# A minibinder against a putative acyl carrier protein dehydrase

The starting design is a 65-residue helical minibinder that lays its second helix across the strands and an adjoining loop of its target, a putative acyl carrier protein dehydrase from Flavobacteriia.

Starting design: MTFDRFLDDIESGRRRVSERDARRKLKIKEFLLEQYAERGDPEGYRRVLSQYRRLARALGLEFER

Target: MLLNPLEKIVANLPYGDGFKFVDQLLELDEESVIGIYRFRESEYFYKHHFINNPITPGVILIECMAQIGLACLGSYLMRENEGNPQFVFTENHINFLNTVVPETTVIVSAKKEYFRFGKLKVVVQMMDENENKIAEGWMSGMIVNE

Folding the sequences together gives this model.
């Protein structure tokens, strides 16, 4: 199967299936990325959070934003380098405006603030399929090569 | 604001959208159609297909399915 450049970035992300929160990248360039993910009813955390009231944990929403805004964008920015870069969080500041329930599709957009000395900072937002804002803020991570 | 209200505003001339932004929104609807088909949710599929066709028509884009 041949993958286009965006599909290849997603396929090469260093996450196992149970912790991969990117279905597709819609746009990606030197300055920005837009990605999309459907939170499936079968996600492991819904039976635990909350008991009898499945709601996506805020920390999982942050992870989804980071996988798209830092890992995908950062992998693209490092595409001329050897290796498969991995990301570790350094900071985030996220406001949560609405909850996400099972079978919600989210769209994450991120814009590069800066990328230097292996550190990537982005302004990020998450919306649902009806364009209601779910979360917004900024985050940063350090790119670590193998 | 709901996406149906966004479409109402576009169709009435109360709101403008760039071709780039409209094509981005169409890509999102294409993903949703795939997901609703995979889930076996014909009501969701029909709703999203209607939204897709309305946006495409409002922007003069040809629709082929």
């Amino acid at each position: 199967m041949l993958l286009n450049p965006l599909e290849k970035i997603v396929a090469n992300l260093p996450y196992g299936d149970g912790f991969k929160f990117v279905d597709q990248l819609l746009e990606l360039d030197e300055e920005s990325v837009i990605g999309i993910y459907r939170f499936r009813e079968s996600e492991y955390f819904y039976k635990h959070h909350f008991i009898n009231n499945p709601i996506t944990p805020g920390v999982i929403l942050i992870e989804c934003m980071a996988q798209i805004g830092l890992a995908c964008l950062g992998s693209y920015l490092m595409r001329e380098n050897e290796g498969n870069p991995q990301f570790v969080f350094t900071e985030n500041h996220i406001n949560f405006l609405n909850t996400v329930v099972p079978e919600t599709t989210v769209i994450v957009s991120a814009k590069k603030e800066y990328f230097r000395f292996g550190k990537l900072k982005v302004v990020v937002q998450m919306m649902d399929e009806n364009e209601n804002k779910i979360a917004e803020g900024w985050m940063s991570g350090m790119i670590v090569n193998e | 604001m709901t996406f149906d209200r966004f479409l109402d505003d576009i169709e009435s001339g109360r709101r403008r959208v760039s071709e780039r932004d409209a094509r981005r929104k169409l890509k999102i609807k294409e993903f949703l159609l795939e997901q609703y088909a995979e889930r076996g949710d014909p009501e969701g599929y029909r709703r999203v297909l209607s939204q897709y066709r309305r946006l495409a028509r409002a922007l003069g884009l040809e629709f082929e399915r």

In the middle of helix 2, binder I28, F31 and L32 cover a patch formed by target L26, I36, T105 and I107. Around it, binder R20 and R24 form salt bridges with target E27, binder K25 pairs with target E131, and binder Q35 and R39 lie against target R38.

All structures and effects on binding here are computed, not measured. Each candidate is built on the baseline, the best design so far, and compared with it.

## Along helix 2

What does R24->P + L32->N + Q35->Y do to the starting design?

Prediction: It underperforms in silico. Binder N32 and Y35 find new hydrogen bonds, but both salt bridges to target E27 disappear. Proline may also strain the helix, although the three effects cannot be separated.

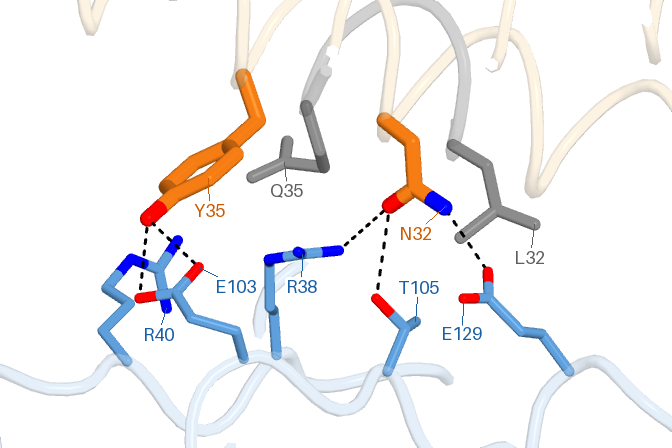
L32->N and Q35->Y, with old side chains in gray, new ones in orange and target residues, including R38, E103, T105 and E129, in blue. Here and below, any dashes link polar atoms that lie close in one sampled model; the text counts only contacts that most of the models share.

How does R20->G + Q35->D + R39->A fare?

Prediction: Predicted binding is far weaker. The binder can no longer be placed reliably, so there are no new contacts to interpret. Removing the arginines that pair with target E27 and E103 may contribute, as may glycine's poor fit to a helix.

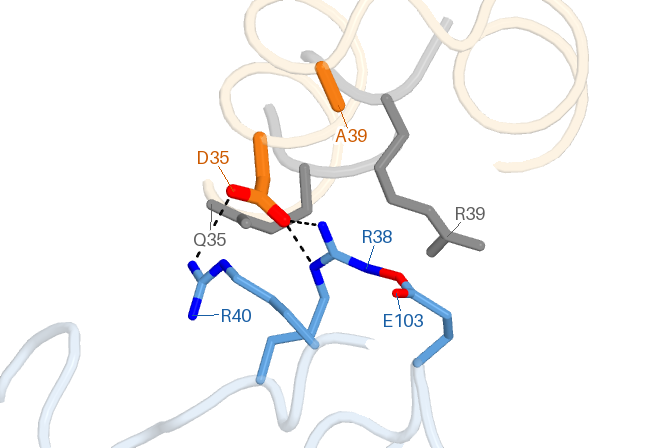
Q35->D and R39->A are shown with target R38, R40 and E103.

What follows from K25->H + Y36->H?

Prediction: Predicted binding is essentially unchanged, and the baseline stays. The histidines give up a salt bridge to target E131 and a hydrogen bond to target E129. The binder shifts, however, and new salt bridges from its R20 and D21 to target D29 and K111 may compensate.

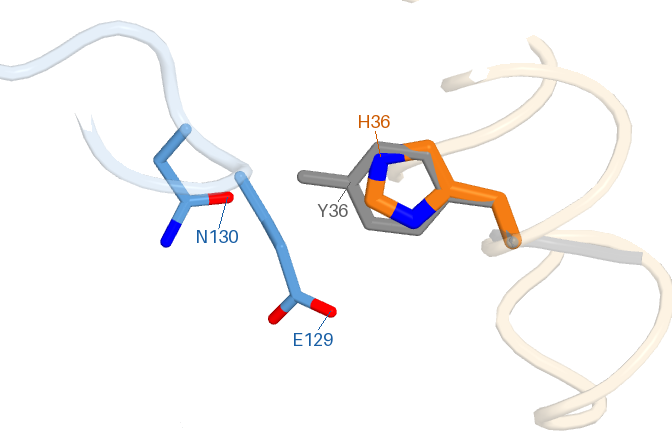
Y36->H is shown with target E129 and N130, the old binder overlaid on the new pose.

Does F31->H + Q35->D + R39->E make a difference?

Prediction: The candidate performs about as well as the baseline in silico and is not kept. Binder D35 and E39 both form salt bridges with target R38, and binder H31 hydrogen-bonds to target Q24. But position 39 now brings a like charge near its former partner, target E103, which may offset the gains.

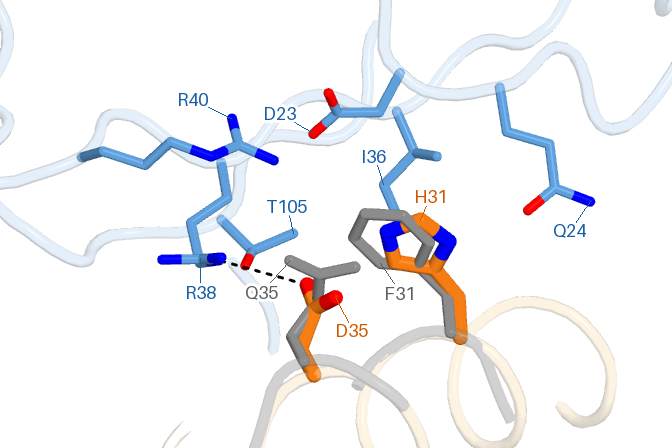
F31->H and Q35->D appear with target D23, Q24, I36 and R38.

## The central patch and the target loop

What is the effect of M1->S + F31->Y?

Prediction: Predicted binding is stronger, and this becomes the baseline. Binder Y31 keeps the ring against target I36 and T105 and adds a hydrogen bond to target D23. At the binder's N-terminus, S1 settles against target N130, while T2 and the F3 backbone hydrogen-bond to the same loop. Either substitution could be responsible.

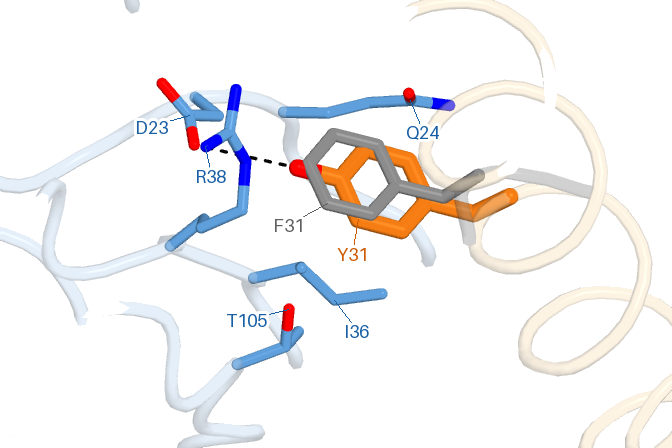
F31->Y is shown among target D23, Q24, I36 and T105.

What happens with K25->H alone?

Prediction: Predicted binding is sharply reduced. Binder H25 still hydrogen-bonds to target E131, but the salt bridge is gone, along with hydrogen bonds elsewhere to target L26, D23 and R38. A mostly neutral histidine seems a poor replacement for lysine here. The earlier candidate carrying H25 may have escaped the cost by shifting to other partners.

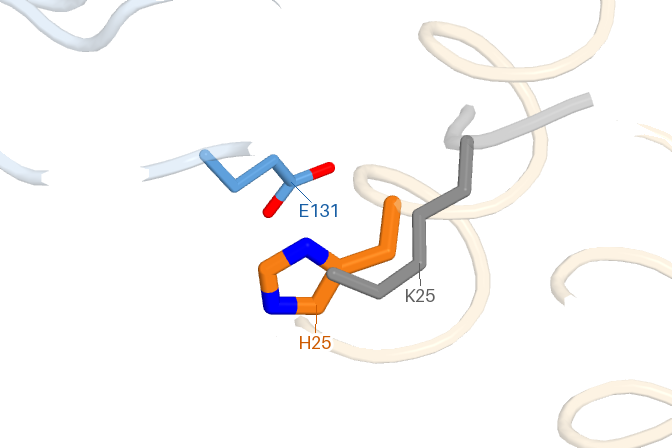
K25->H is shown beside target E131.

How does F3->Y + K27->W compare with the baseline?

Prediction: It underperforms in silico. In helix 1, binder Y3 still touches target E131 but loses the backbone hydrogen bond to target N130, and binder S1 and T2 also lose loop contacts. Binder W27 rests on target L26 without lysine's hydrogen bond. The loosened N-terminus is a plausible cause.

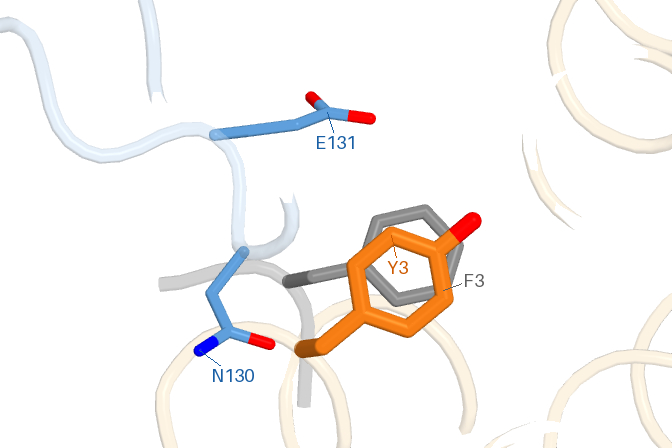
F3->Y appears with target N130 and E131.

What comes of T2->I + I28->L?

Prediction: Much weaker predicted binding results. Binder I2 lacks threonine's hydroxyl, and hydrogen bonds to target N132 and N130 vanish. Binder L28 reaches only target I107, whereas isoleucine also meets target L26 and I36. Both the loop contact and the central packing probably suffer.

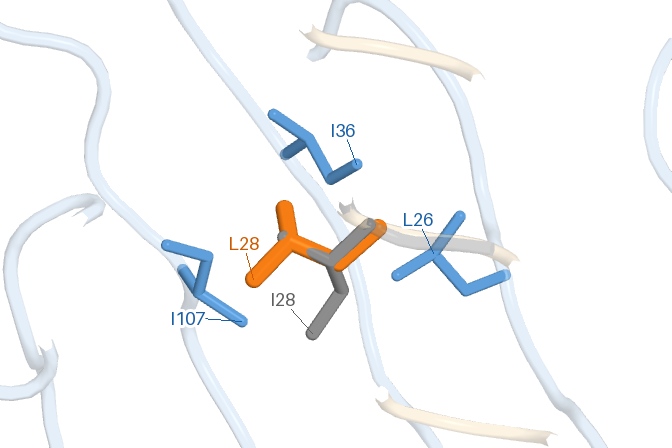
I28->L is shown against target L26, I36 and I107.

## The flanks of helix 2

Where does R24->P + L32->I + R39->V leave the design?

Prediction: Predicted binding is reduced. Binder P24 still touches target E27 and I34, but proline lacks the backbone NH that helps hold a helix together. Binder I32 loses contact with target T105, and binder V39 cannot pair with target E103. Any of these could contribute.

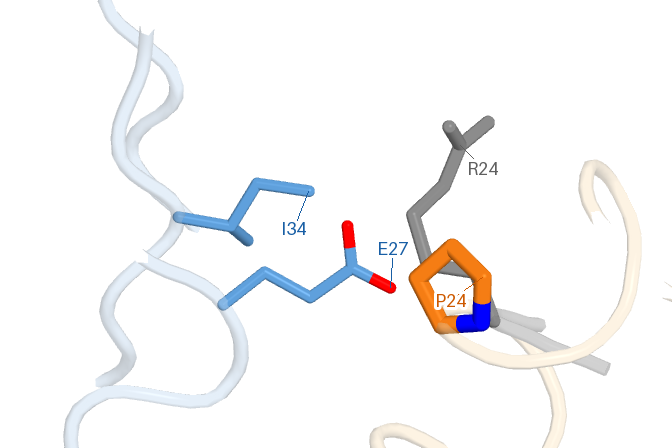
R24->P is shown with target E27 and I34.

And R24->K + L32->K + Y36->H?

Prediction: The baseline outperforms it in silico. Binder K32 gains a salt bridge to target E129 but leaves target T105. Binder H36 loses tyrosine's hydrogen bond to E129, and binder K24 only grazes target E27 and I34. With N-terminal contacts also lost, the new charge pair appears insufficient.

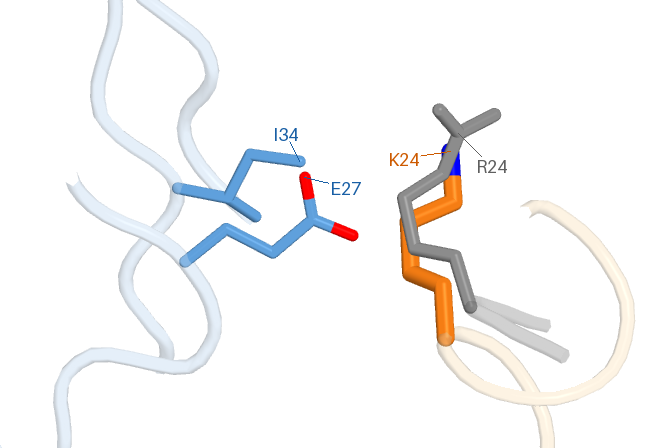
R24->K appears beside target E27 and I34.

What does K27->I do by itself?

Prediction: Predicted binding is improved, and I27 is carried forward. It stays against target L26, which binder Y31 now touches too. Hydrogen bonds to the target's L26 backbone, D23 and R38 are lost, suggesting that nonpolar packing around L26 outweighs them. Tryptophan's earlier result may reflect its bulk or the accompanying substitution.

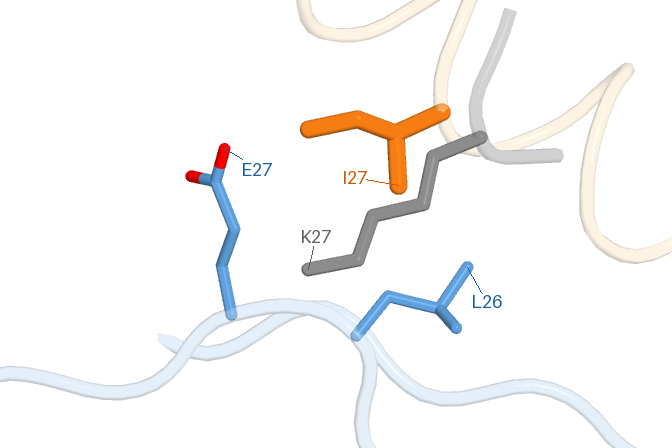
K27->I is shown with target L26 and E27.

## The N-terminus and the rim

How does the design respond to T2->H + K25->N?

Prediction: Its predicted binding is weaker. Neither new residue holds a lasting contact, so the hydrogen bond to target N132 and the salt bridge to target E131 are lost. The binder shifts and lets go of target N130. New contacts with target K111 apparently fail to make up for this.

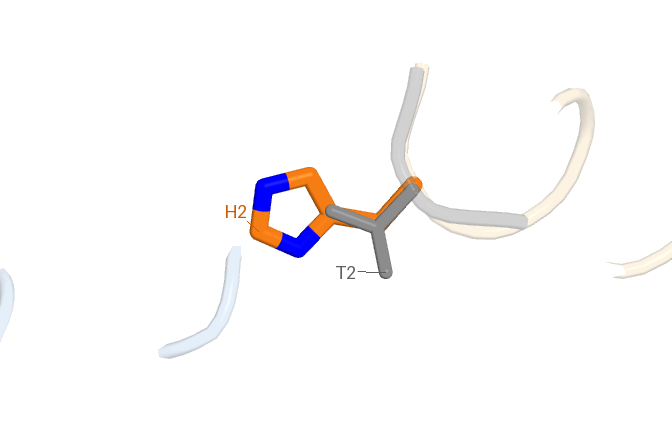
T2->H is shown with the old binder overlaid on the new pose and no target residue near enough to draw.

What about T2->N + E34->R + R39->L?

Prediction: This candidate outperforms the baseline in silico and replaces it. Binder N2 preserves the hydrogen bond to target N132, and binder R34 only brushes target Q24. Binder L39 lies against target R38 without arginine's like charge, while binder Q35 gains a hydrogen bond to target T105. Relief of repulsion is plausible, but no substitution is tested alone.

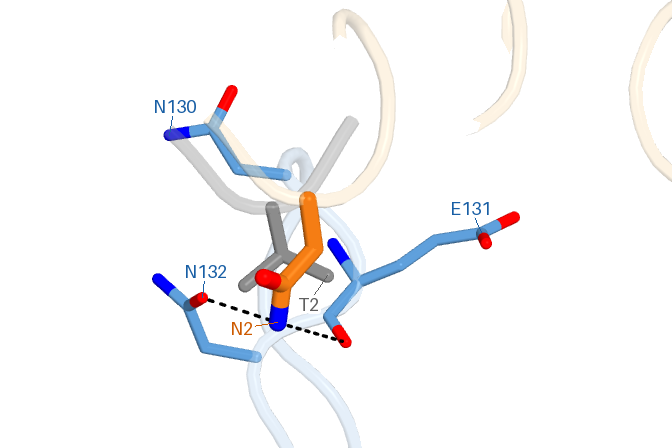
T2->N appears with target N130, E131 and N132.

## Across the target's strands

What results from D8->A + R24->V?

Prediction: Predicted binding is reduced. Binder position 8, in helix 1, has no stable target contact either way. Binder V24 still touches target E27 and I34 but loses the salt bridge, and binder I27 and Y31 come away from target L26. Binder R20 pairs with E27 instead, seemingly without compensating. The contacts point to position 24, though A8 could act indirectly.

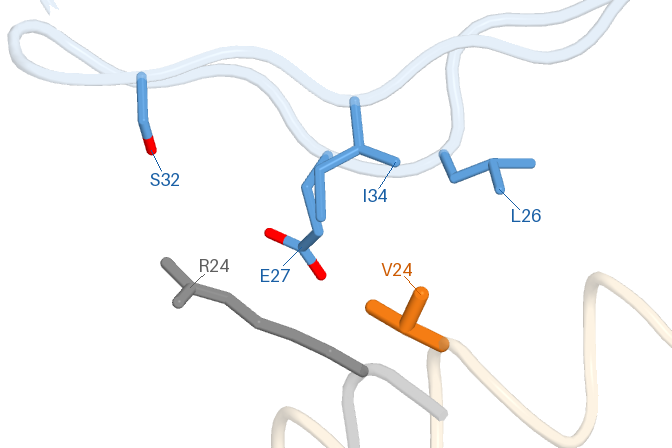
R24->V is shown among target L26, E27, S32 and I34.

How does R24->V + Y31->F perform?

Prediction: The pair underperforms in silico. Binder V24 keeps only target I34, and binder F31 trades target Q24 and L26 for D23 and T105. Both changes may carry a cost.

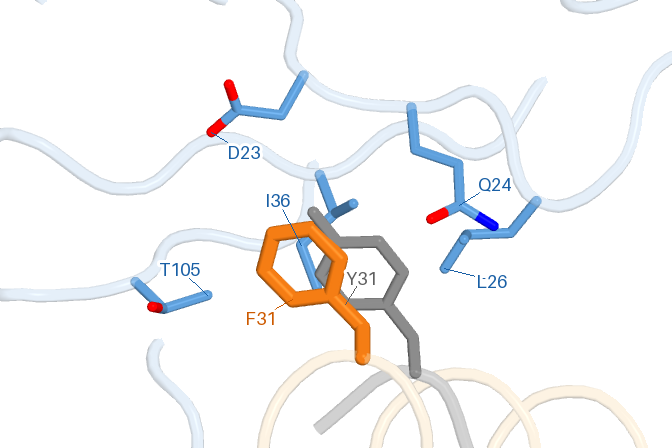
Y31->F appears with target D23, Q24, L26, I36 and T105.

What does Y31->F do alone?

Prediction: Predicted binding is weaker. The binder's ring keeps target Q24 and I36 but loses target L26. This isolates a benefit of tyrosine's hydroxyl. Because the baseline has no hydrogen bond from Y31 to target D23, the benefit may lie in how the ring sits.

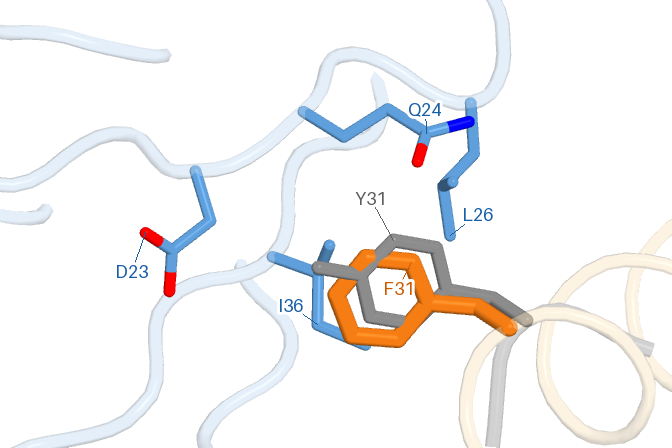
Y31->F is shown with target D23, Q24, L26 and I36.

## The whole interface

The best design carries M1->S + T2->N + K27->I + F31->Y + E34->R + R39->L. Its interface is modelled with confidence, and its predicted binding is far stronger than the starting design's.

Final design: SNFDRFLDDIESGRRRVSERDARRKLIIKEYLLRQYAELGDPEGYRRVLSQYRRLARALGLEFER

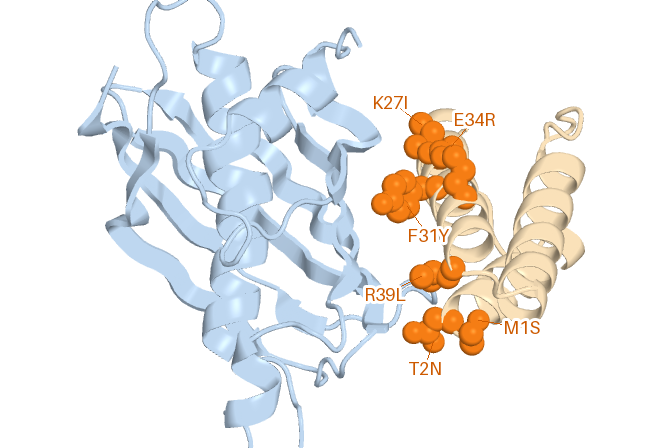
The final complex has the target in pale blue, the binder in pale orange and side chains that differ from the start as orange spheres.

The predictions favor a largely nonpolar helix face, with binder I27, I28, Y31 and L32 over target L26, I36, T105 and I107. Single substitutions support isoleucine over lysine at 27 and tyrosine over phenylalanine at 31.

Around that face, they favor positive or hydrogen-bonding partners for the target's acids: binder K25 for target E131 and, with less direct evidence, binder R24 for target E27 and binder Y36 for target E129. Small polar residues at binder positions 1 and 2, followed by F3, suit the target loop, and uncharged binder L39 fits beside target R38.

The predictions argue against histidine at binder position 25 in this pose. From combined substitutions, they also caution against proline, valine or lysine at 24, leucine at 28, replacing L32, and changes that pull the binder's N-terminus off the loop.